Biochemist: The target is a DUF883 domain-containing protein from Pseudomonadota: MRDDSREAERLETIAELGDLLAVLREMGQRLANESHGSAYSGVQAFNASLHQAHVQLEQIREAGKGG

The starting antibody Fv, numbered sequentially along each chain, is: VH: QVQLQQPGAELVKPGASVKLSCKASGYTFTSSVFNWVKQRPGQGLEWIGNIDASDGSTNYNERFKSKATLTVDTSSSTAYMQLSSLTSDDSAVYYCARSSNLISILGYWGQGTLVTVSA VL: EIVMTQAAPSVPVTPGESVSISCRSSKSLLTRFGLDALYWFLQRPGQSPQLLIYRNIFRYSGVPDRFSGSGSGTAFTLRISRVEAEDVGVYYCLQHRQLLATFGAGTKLELK

Structure prediction before any mutation:
Amino acid sequence: MRDDSREAERLETIAELGDLLAVLREMGQRLANESHGSAYSGVQAFNASLHQAHVQLEQIREAGKGG
Amino acid sequence: QVQLQQPGAELVKPGASVKLSCKASGYTFTSSVFNWVKQRPGQGLEWIGNIDASDGSTNYNERFKSKATLTVDTSSSTAYMQLSSLTSDDSAVYYCARSSNLISILGYWGQGTLVTVSA
Amino acid sequence: EIVMTQAAPSVPVTPGESVSISCRSSKSLLTRFGLDALYWFLQRPGQSPQLLIYRNIFRYSGVPDRFSGSGSGTAFTLRISRVEAEDVGVYYCLQHRQLLATFGAGTKLELK
């Protein structure tokens, strides 16, 4: 019972973080479209970091159940 | 890109069961949460439940808890919904939808399966 | 159990004008990070639903900026500026709070 309630809270936090990452990834894409040259390359590196954060959040969701 | 393939139609008899499929491609299946949605003719959308493909955990709308059973098969990248004890009230289009992120954004939808329950 | 209410079953609109579609929830949808767990969908005739707005105020990829969401807590509004013929269909709000989801009954947008 307590574990189920804590897991529900954890999953809701993960959902909110995932949605915030979706916003940041969309904003990163807009910035890439507005950037040129070395600025564009820097934005693409930033966007790769956002993708990596998303991947890690997936792993966090999956790991919490199997422990 | 992400695609969710559903059969177009199922014709079933009252009292029987049917197992609807939703085959996913284009993303890692086990990182997805799949949602199922019912729509009867002339009516709105009803959320049935969801299933986390990573561990099979489910959440159901209470109205569907005795009607629907959600499962996943990771080897075929397919989510399933079994509907039991079919009646005419179960005649509807059933959509599967996949989160475009971890849990809550339903960005990818199948084309729906029309289930017709008829003697 | 969170009940979602779209009081207007249909809204007529003249092309080029703006329209607002309302949605209310029986409980607050505001979460710990201050995001509302509120989503808007459009279902065009004969098509699957498509996501327009997530977390009340963010447009999904590919959605024109004439669609916007506002409100918070228990009262939400979808605004469509300069309505076009392709906007015809049924608009649904969805809440996704506490791992469960509920659609509103839908509001049909009709061109005059």

Structural biologist: Every structure and outcome here comes from prediction, not from laboratory measurement.

Biochemist: Does heavy-chain S54->Y improve predicted recognition of the target?

Structural biologist: Yes, predicted recognition improves. In CDR-H2, serine touches the target's E62, while tyrosine also reaches K65, plausibly because its ring can lie against long side chains. Heavy-chain S57 gains a hydrogen bond to K65 too. This mutant becomes the running best.

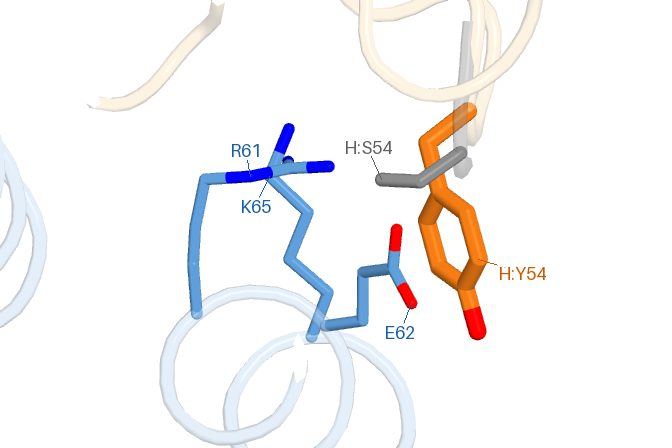
Heavy-chain S54->Y beside target R61, E62 and K65, with the old side chain gray, the new orange and target residues blue. In every panel, a dashed line is a polar contact in that particular model; the text follows the consensus of the predictions, so the two can differ.

Biochemist: Is light-chain G34->Y + R55->G a help, a hindrance or neither for binding?

Structural biologist: A large predicted hindrance. R55 in CDR-L2 lies against the target's E16 and forms a salt bridge with D19, which glycine cannot do. G34 only grazes E16, and tyrosine might crowd that spot. The mutant has no reliable placement, so both explanations are inferences.

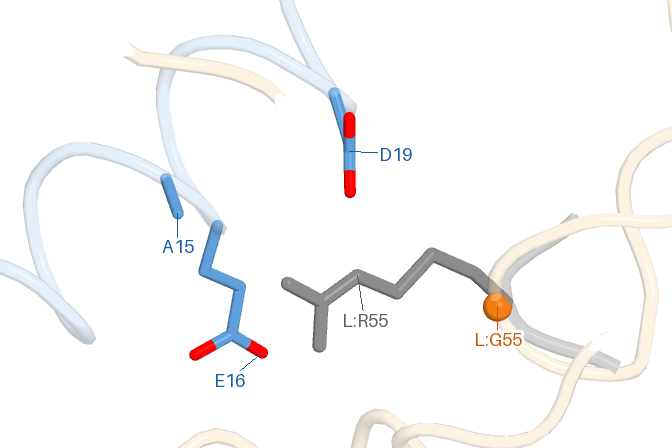
Light-chain R55->G, overlaid on the earlier pose, near target A15, E16 and D19.

Biochemist: Is predicted binding lower or higher after heavy-chain I103->T + light-chain R97->P?

Structural biologist: Lower. In CDR-H3, threonine trades a marginal contact with the target's A15 for one with G18. In CDR-L3, proline gives up the salt bridge to target E12, and several hydrogen bonds elsewhere disappear. Losing that charge pair may matter, though neither mutation is isolated.

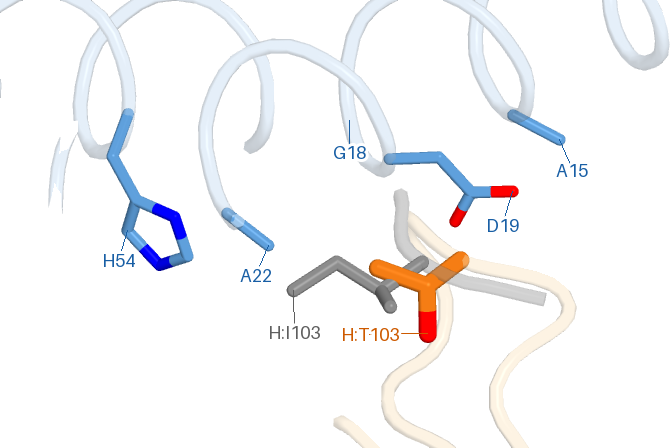
Heavy-chain I103->T among target A15, G18, D19, A22 and H54.

Biochemist: Could heavy-chain D52->E + light-chain F33->L weaken the interaction?

Structural biologist: Unlikely; it is predicted to stay similar. The longer acid keeps both salt bridges, to the target's R61 and K65. Leucine in CDR-L1 loses target T13 but still meets E16 and L17. Preserving charge and hydrophobic character seems sufficient, and the running best stands.

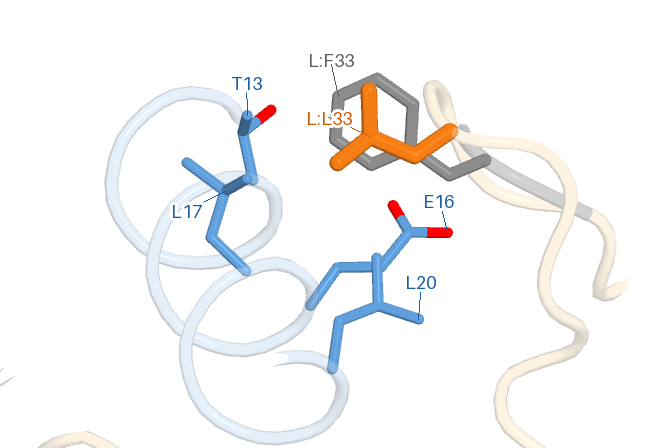
Light-chain F33->L near target T13, E16, L17 and L20.

Biochemist: Does light-chain T31->Y + L35->N disrupt association with the target?

Structural biologist: Yes, modelled association is badly disrupted. T31 hydrogen-bonds to the target's E16, and L35 rests against E16 and L20. Tyrosine may be too bulky, or asparagine too polar beside a leucine, but the mutant's position is too uncertain to tell.

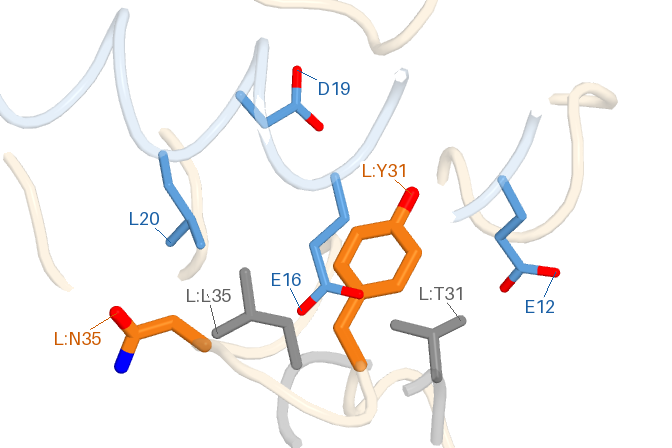
Light-chain T31->Y + L35->N near target E12, E16, D19 and L20.

Biochemist: Does heavy-chain L102->M + light-chain Y39->D improve recognition?

Structural biologist: No, predicted recognition worsens. Methionine keeps leucine's contacts with the target's H54, L57 and E58. Y39 hydrogen-bonds to target D19, whereas aspartate makes no stable contact and might be repelled by it. That makes Y39->D the likelier cause, without proving it.

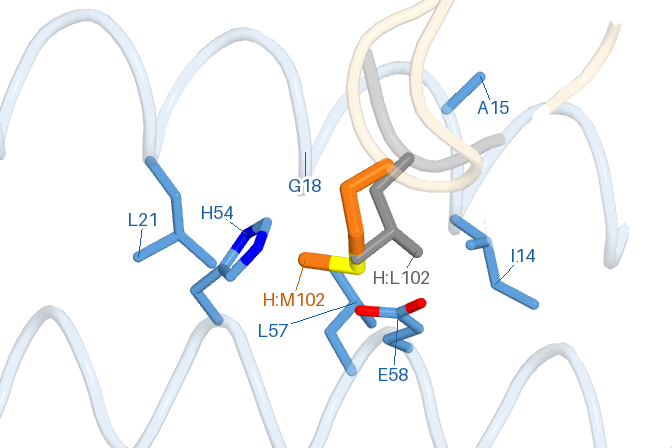
Heavy-chain L102->M near target I14, G18, H54, L57 and E58.

Biochemist: What is your verdict on heavy-chain Y54->D + light-chain R97->Y: help, hindrance or neither?

Structural biologist: A predicted hindrance. The ring against the target's E62 and K65 becomes an acid, which E62 could repel, and the arginine paired with target E12 goes again. The mutant cannot be placed dependably, so the cause remains open.

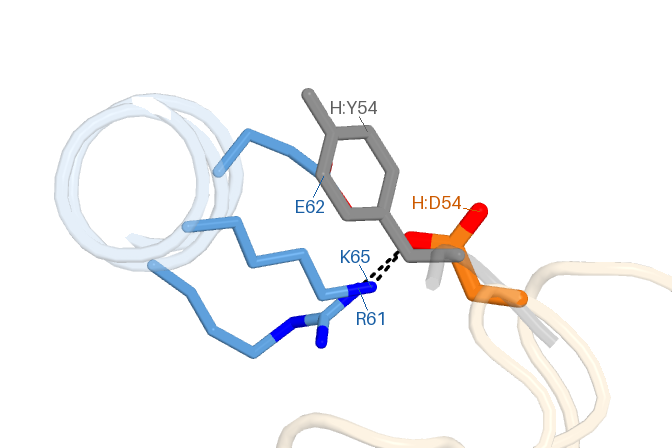
Heavy-chain Y54->D beside target R61, E62 and K65.

Biochemist: Is binding lower or higher after light-chain R32->K?

Structural biologist: Neither; it is predicted to be essentially the same. Lysine keeps the backbone hydrogen bond to the target's E16, and adds a salt bridge to E9 and a hydrogen bond to T13. Those extra contacts bring no evident benefit, so arginine stays.

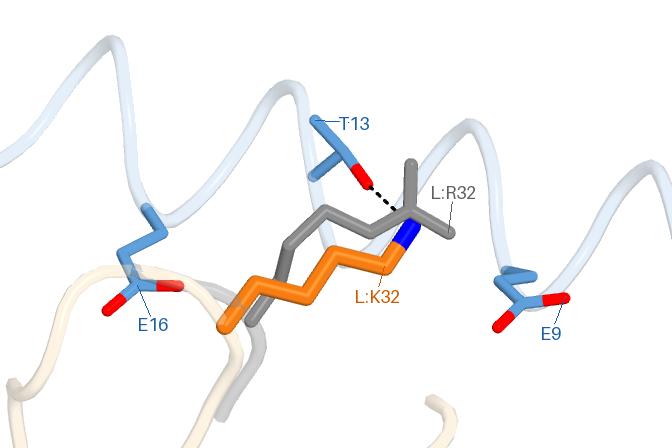
Light-chain R32->K near target E9, T13 and E16.

Biochemist: Could light-chain F33->N + Q98->T weaken the interaction?

Structural biologist: Yes, it is predicted to weaken greatly, leaving no trustworthy pose. F33 covers the target's T13, E16 and L17, and Q98 makes a backbone hydrogen bond with E12. Since leucine was tolerated at 33, asparagine may be too small and polar, although Q98->T could contribute.

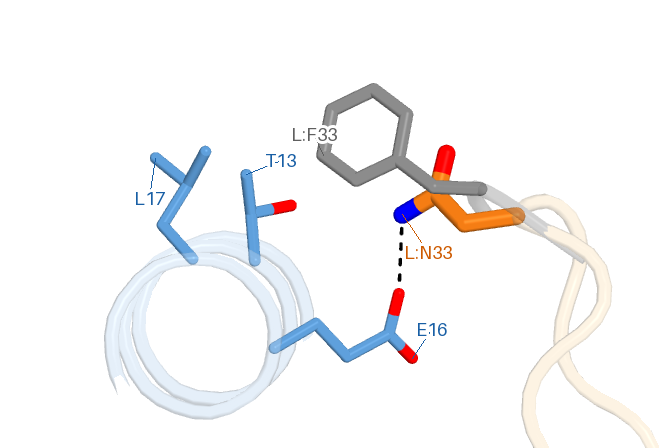
Light-chain F33->N near target T13, E16 and L17.

Biochemist: Does heavy-chain D55->A + light-chain R55->N disrupt association?

Structural biologist: Yes, severely in the prediction, and the complex becomes poorly defined. Each mutation removes a charge from a salt bridge: heavy-chain D55 pairs with the target's K65, and light-chain R55 with its D19. Both mutants lacking that arginine fare very poorly, though each carries another change.

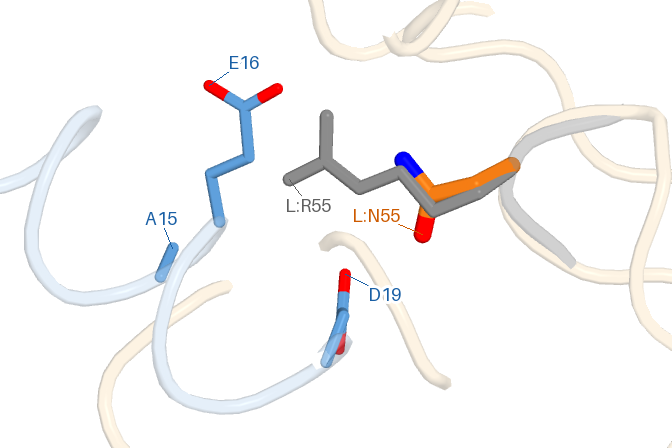
Light-chain R55->N, overlaid on the earlier pose, near target A15, E16 and D19.

Biochemist: Does heavy-chain S104->A + light-chain R32->P improve recognition?

Structural biologist: No, predicted recognition worsens sharply. Alanine lacks the hydroxyl that S104 offers the target's D19. R32 makes a backbone hydrogen bond with target E16, and proline, being rigid and lacking an amide hydrogen, could upset CDR-L1. With no settled pose, this is conjecture.

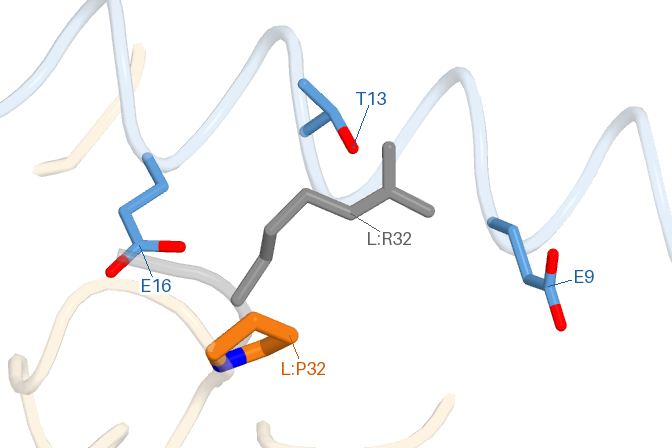
Light-chain R32->P, overlaid on the earlier pose, near target E9, T13 and E16.

Biochemist: Would heavy-chain L102->I + I103->E help binding, hinder it or do neither?

Structural biologist: It is predicted to help. Isoleucine at 102 keeps the target's H54, L57 and E58 and adds I14, G18 and R61. Position 103, previously just brushing target A15, now meets G18 and forms a salt bridge with R25. Closer fit, the new charge pair or both may outweigh the lost hydrogen bond from heavy-chain S104 to D19. This becomes the running best.

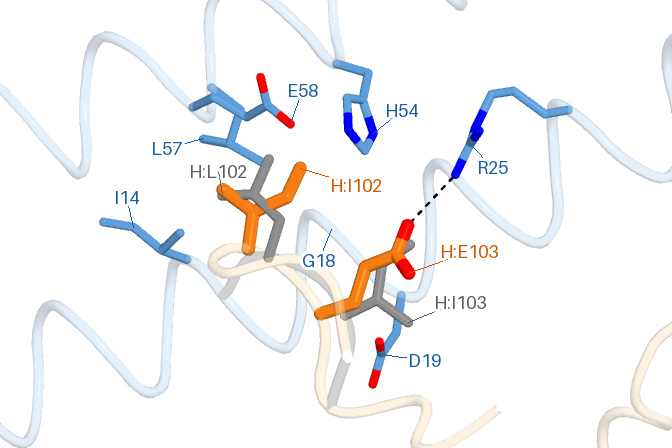
Heavy-chain L102->I + I103->E near target I14, G18, R25, H54, L57 and E58.

Biochemist: Is binding lower or higher after heavy-chain S100->D + light-chain R32->K?

Structural biologist: Higher, as modelled. Serine hardly reaches the target's H54 and E58, whereas aspartate hydrogen-bonds to H54. Lysine exchanges hydrogen bonds with target T13 and E16 for a salt bridge to E9. R32->K alone was neutral, which points toward S100->D, though that was in an earlier background. Both carry forward.

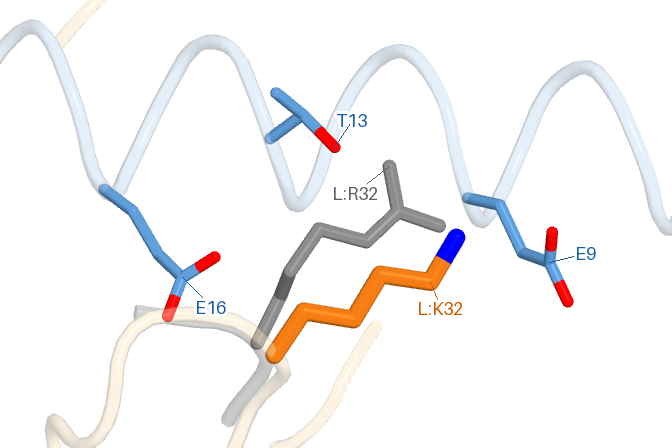
Light-chain R32->K near target E9, T13 and E16.

Biochemist: Could heavy-chain I102->S + light-chain L35->Y weaken the interaction?

Structural biologist: Yes, a large weakening is predicted, with no convincing placement. Serine is probably too small and polar to replace isoleucine against the target's I14, H54, L57, E58 and R61. Tyrosine may also fit poorly where L35 meets target L20.

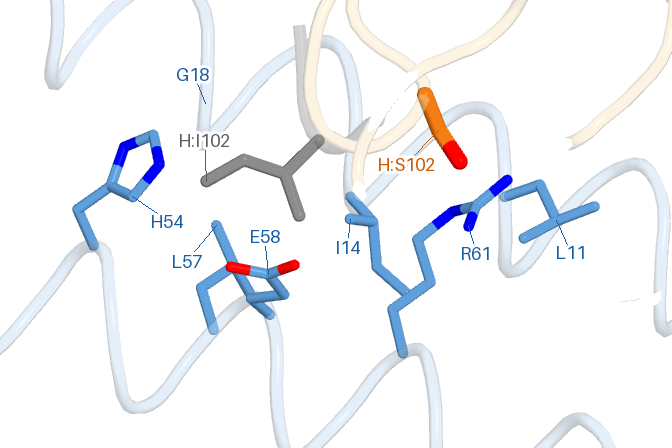
Heavy-chain I102->S, overlaid on the earlier pose, near target I14, H54, L57, E58 and R61.

Biochemist: Does heavy-chain Y54->S + N101->V disrupt association?

Structural biologist: No, predicted association is unaffected. Serine replaces the ring's contacts with a hydrogen bond to the target's K65. Valine loses asparagine's hydrogen bond to target E58 but still touches E58 and R61. The contacts don't explain why tyrosine, helpful earlier, is dispensable in this pair. The running best stands.

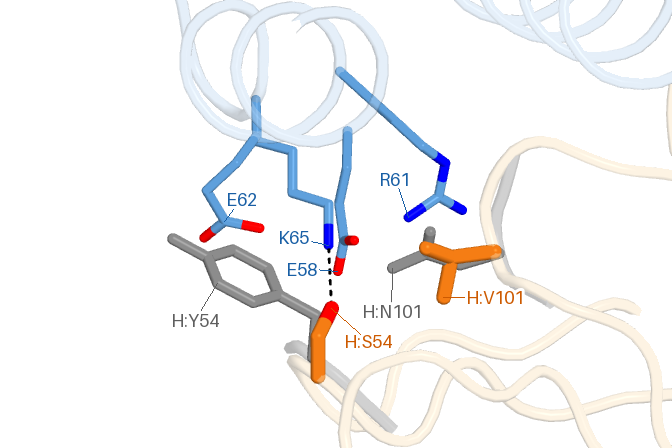
Heavy-chain Y54->S + N101->V near target E58, R61, E62 and K65.

Biochemist: Does light-chain L35->M improve recognition?

Structural biologist: No, predicted recognition is unchanged. Methionine keeps the contact with the target's L20 and adds E16, so a flexible hydrophobic side chain seems an adequate substitute. Leucine is retained.

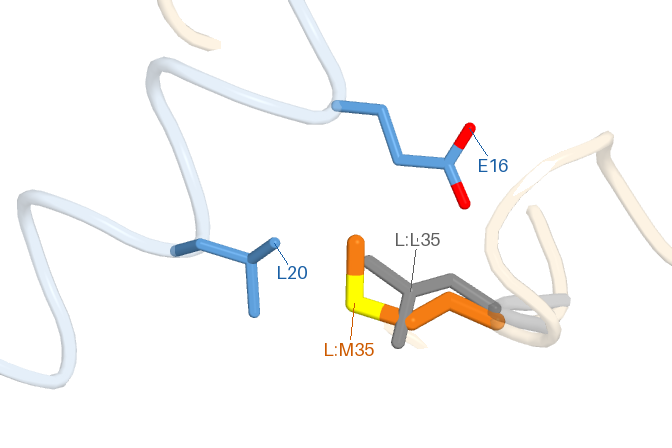
Light-chain L35->M beside target E16 and L20.

Biochemist: Which design is best overall?

Structural biologist: The one carrying heavy-chain S54->Y + S100->D + L102->I + I103->E and light-chain R32->K. It is predicted to be far better than the start, with moderate confidence in its interface.

Its sequence is: VH: QVQLQQPGAELVKPGASVKLSCKASGYTFTSSVFNWVKQRPGQGLEWIGNIDAYDGSTNYNERFKSKATLTVDTSSSTAYMQLSSLTSDDSAVYYCARSDNIESILGYWGQGTLVTVSA VL: EIVMTQAAPSVPVTPGESVSISCRSSKSLLTKFGLDALYWFLQRPGQSPQLLIYRNIFRYSGVPDRFSGSGSGTAFTLRISRVEAEDVGVYYCLQHRQLLATFGAGTKLELK

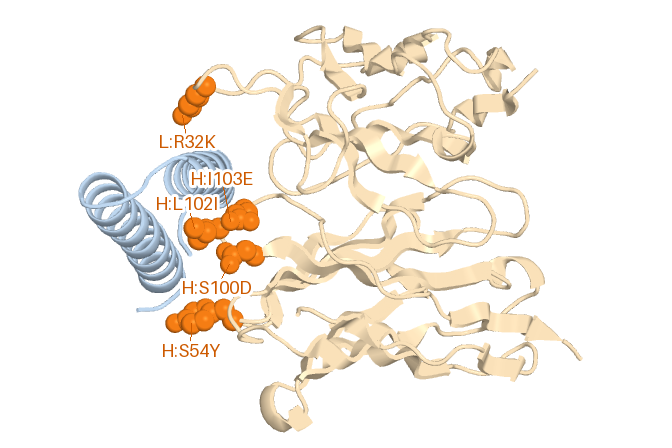
The final complex, with the target pale blue, the binder pale orange and the changed side chains as orange spheres.

Biochemist: What does this target want from a binder?

Structural biologist: The predictions favor complementary charges along its helices. Light-chain K32, R97 and R55 pair with the target's E9, E12 and D19, while heavy-chain D52 pairs with R61 and K65, and D55 with K65. Between these regions, they favor a hydrophobic residue at heavy-chain 102, with isoleucine reaching target I14 and L57. Its neighbors are heavy-chain D100, which bonds to target H54, and E103, whose salt bridge to R25 does not persist in the final model.

They also favor hydrophobic residues at light-chain 33 and 35, and tyrosine or serine at heavy-chain 54. Hydroxyls at light-chain 31 and 39 and heavy-chain 104 appear to suit the target's E16 and D19.

They disfavor removing the paired charges, putting small polar residues at the hydrophobic positions, and introducing proline at light-chain 32 or 97 or tyrosine at light-chain 31, 34 or 35. Those warnings all come from double mutants, so each individual one is tentative.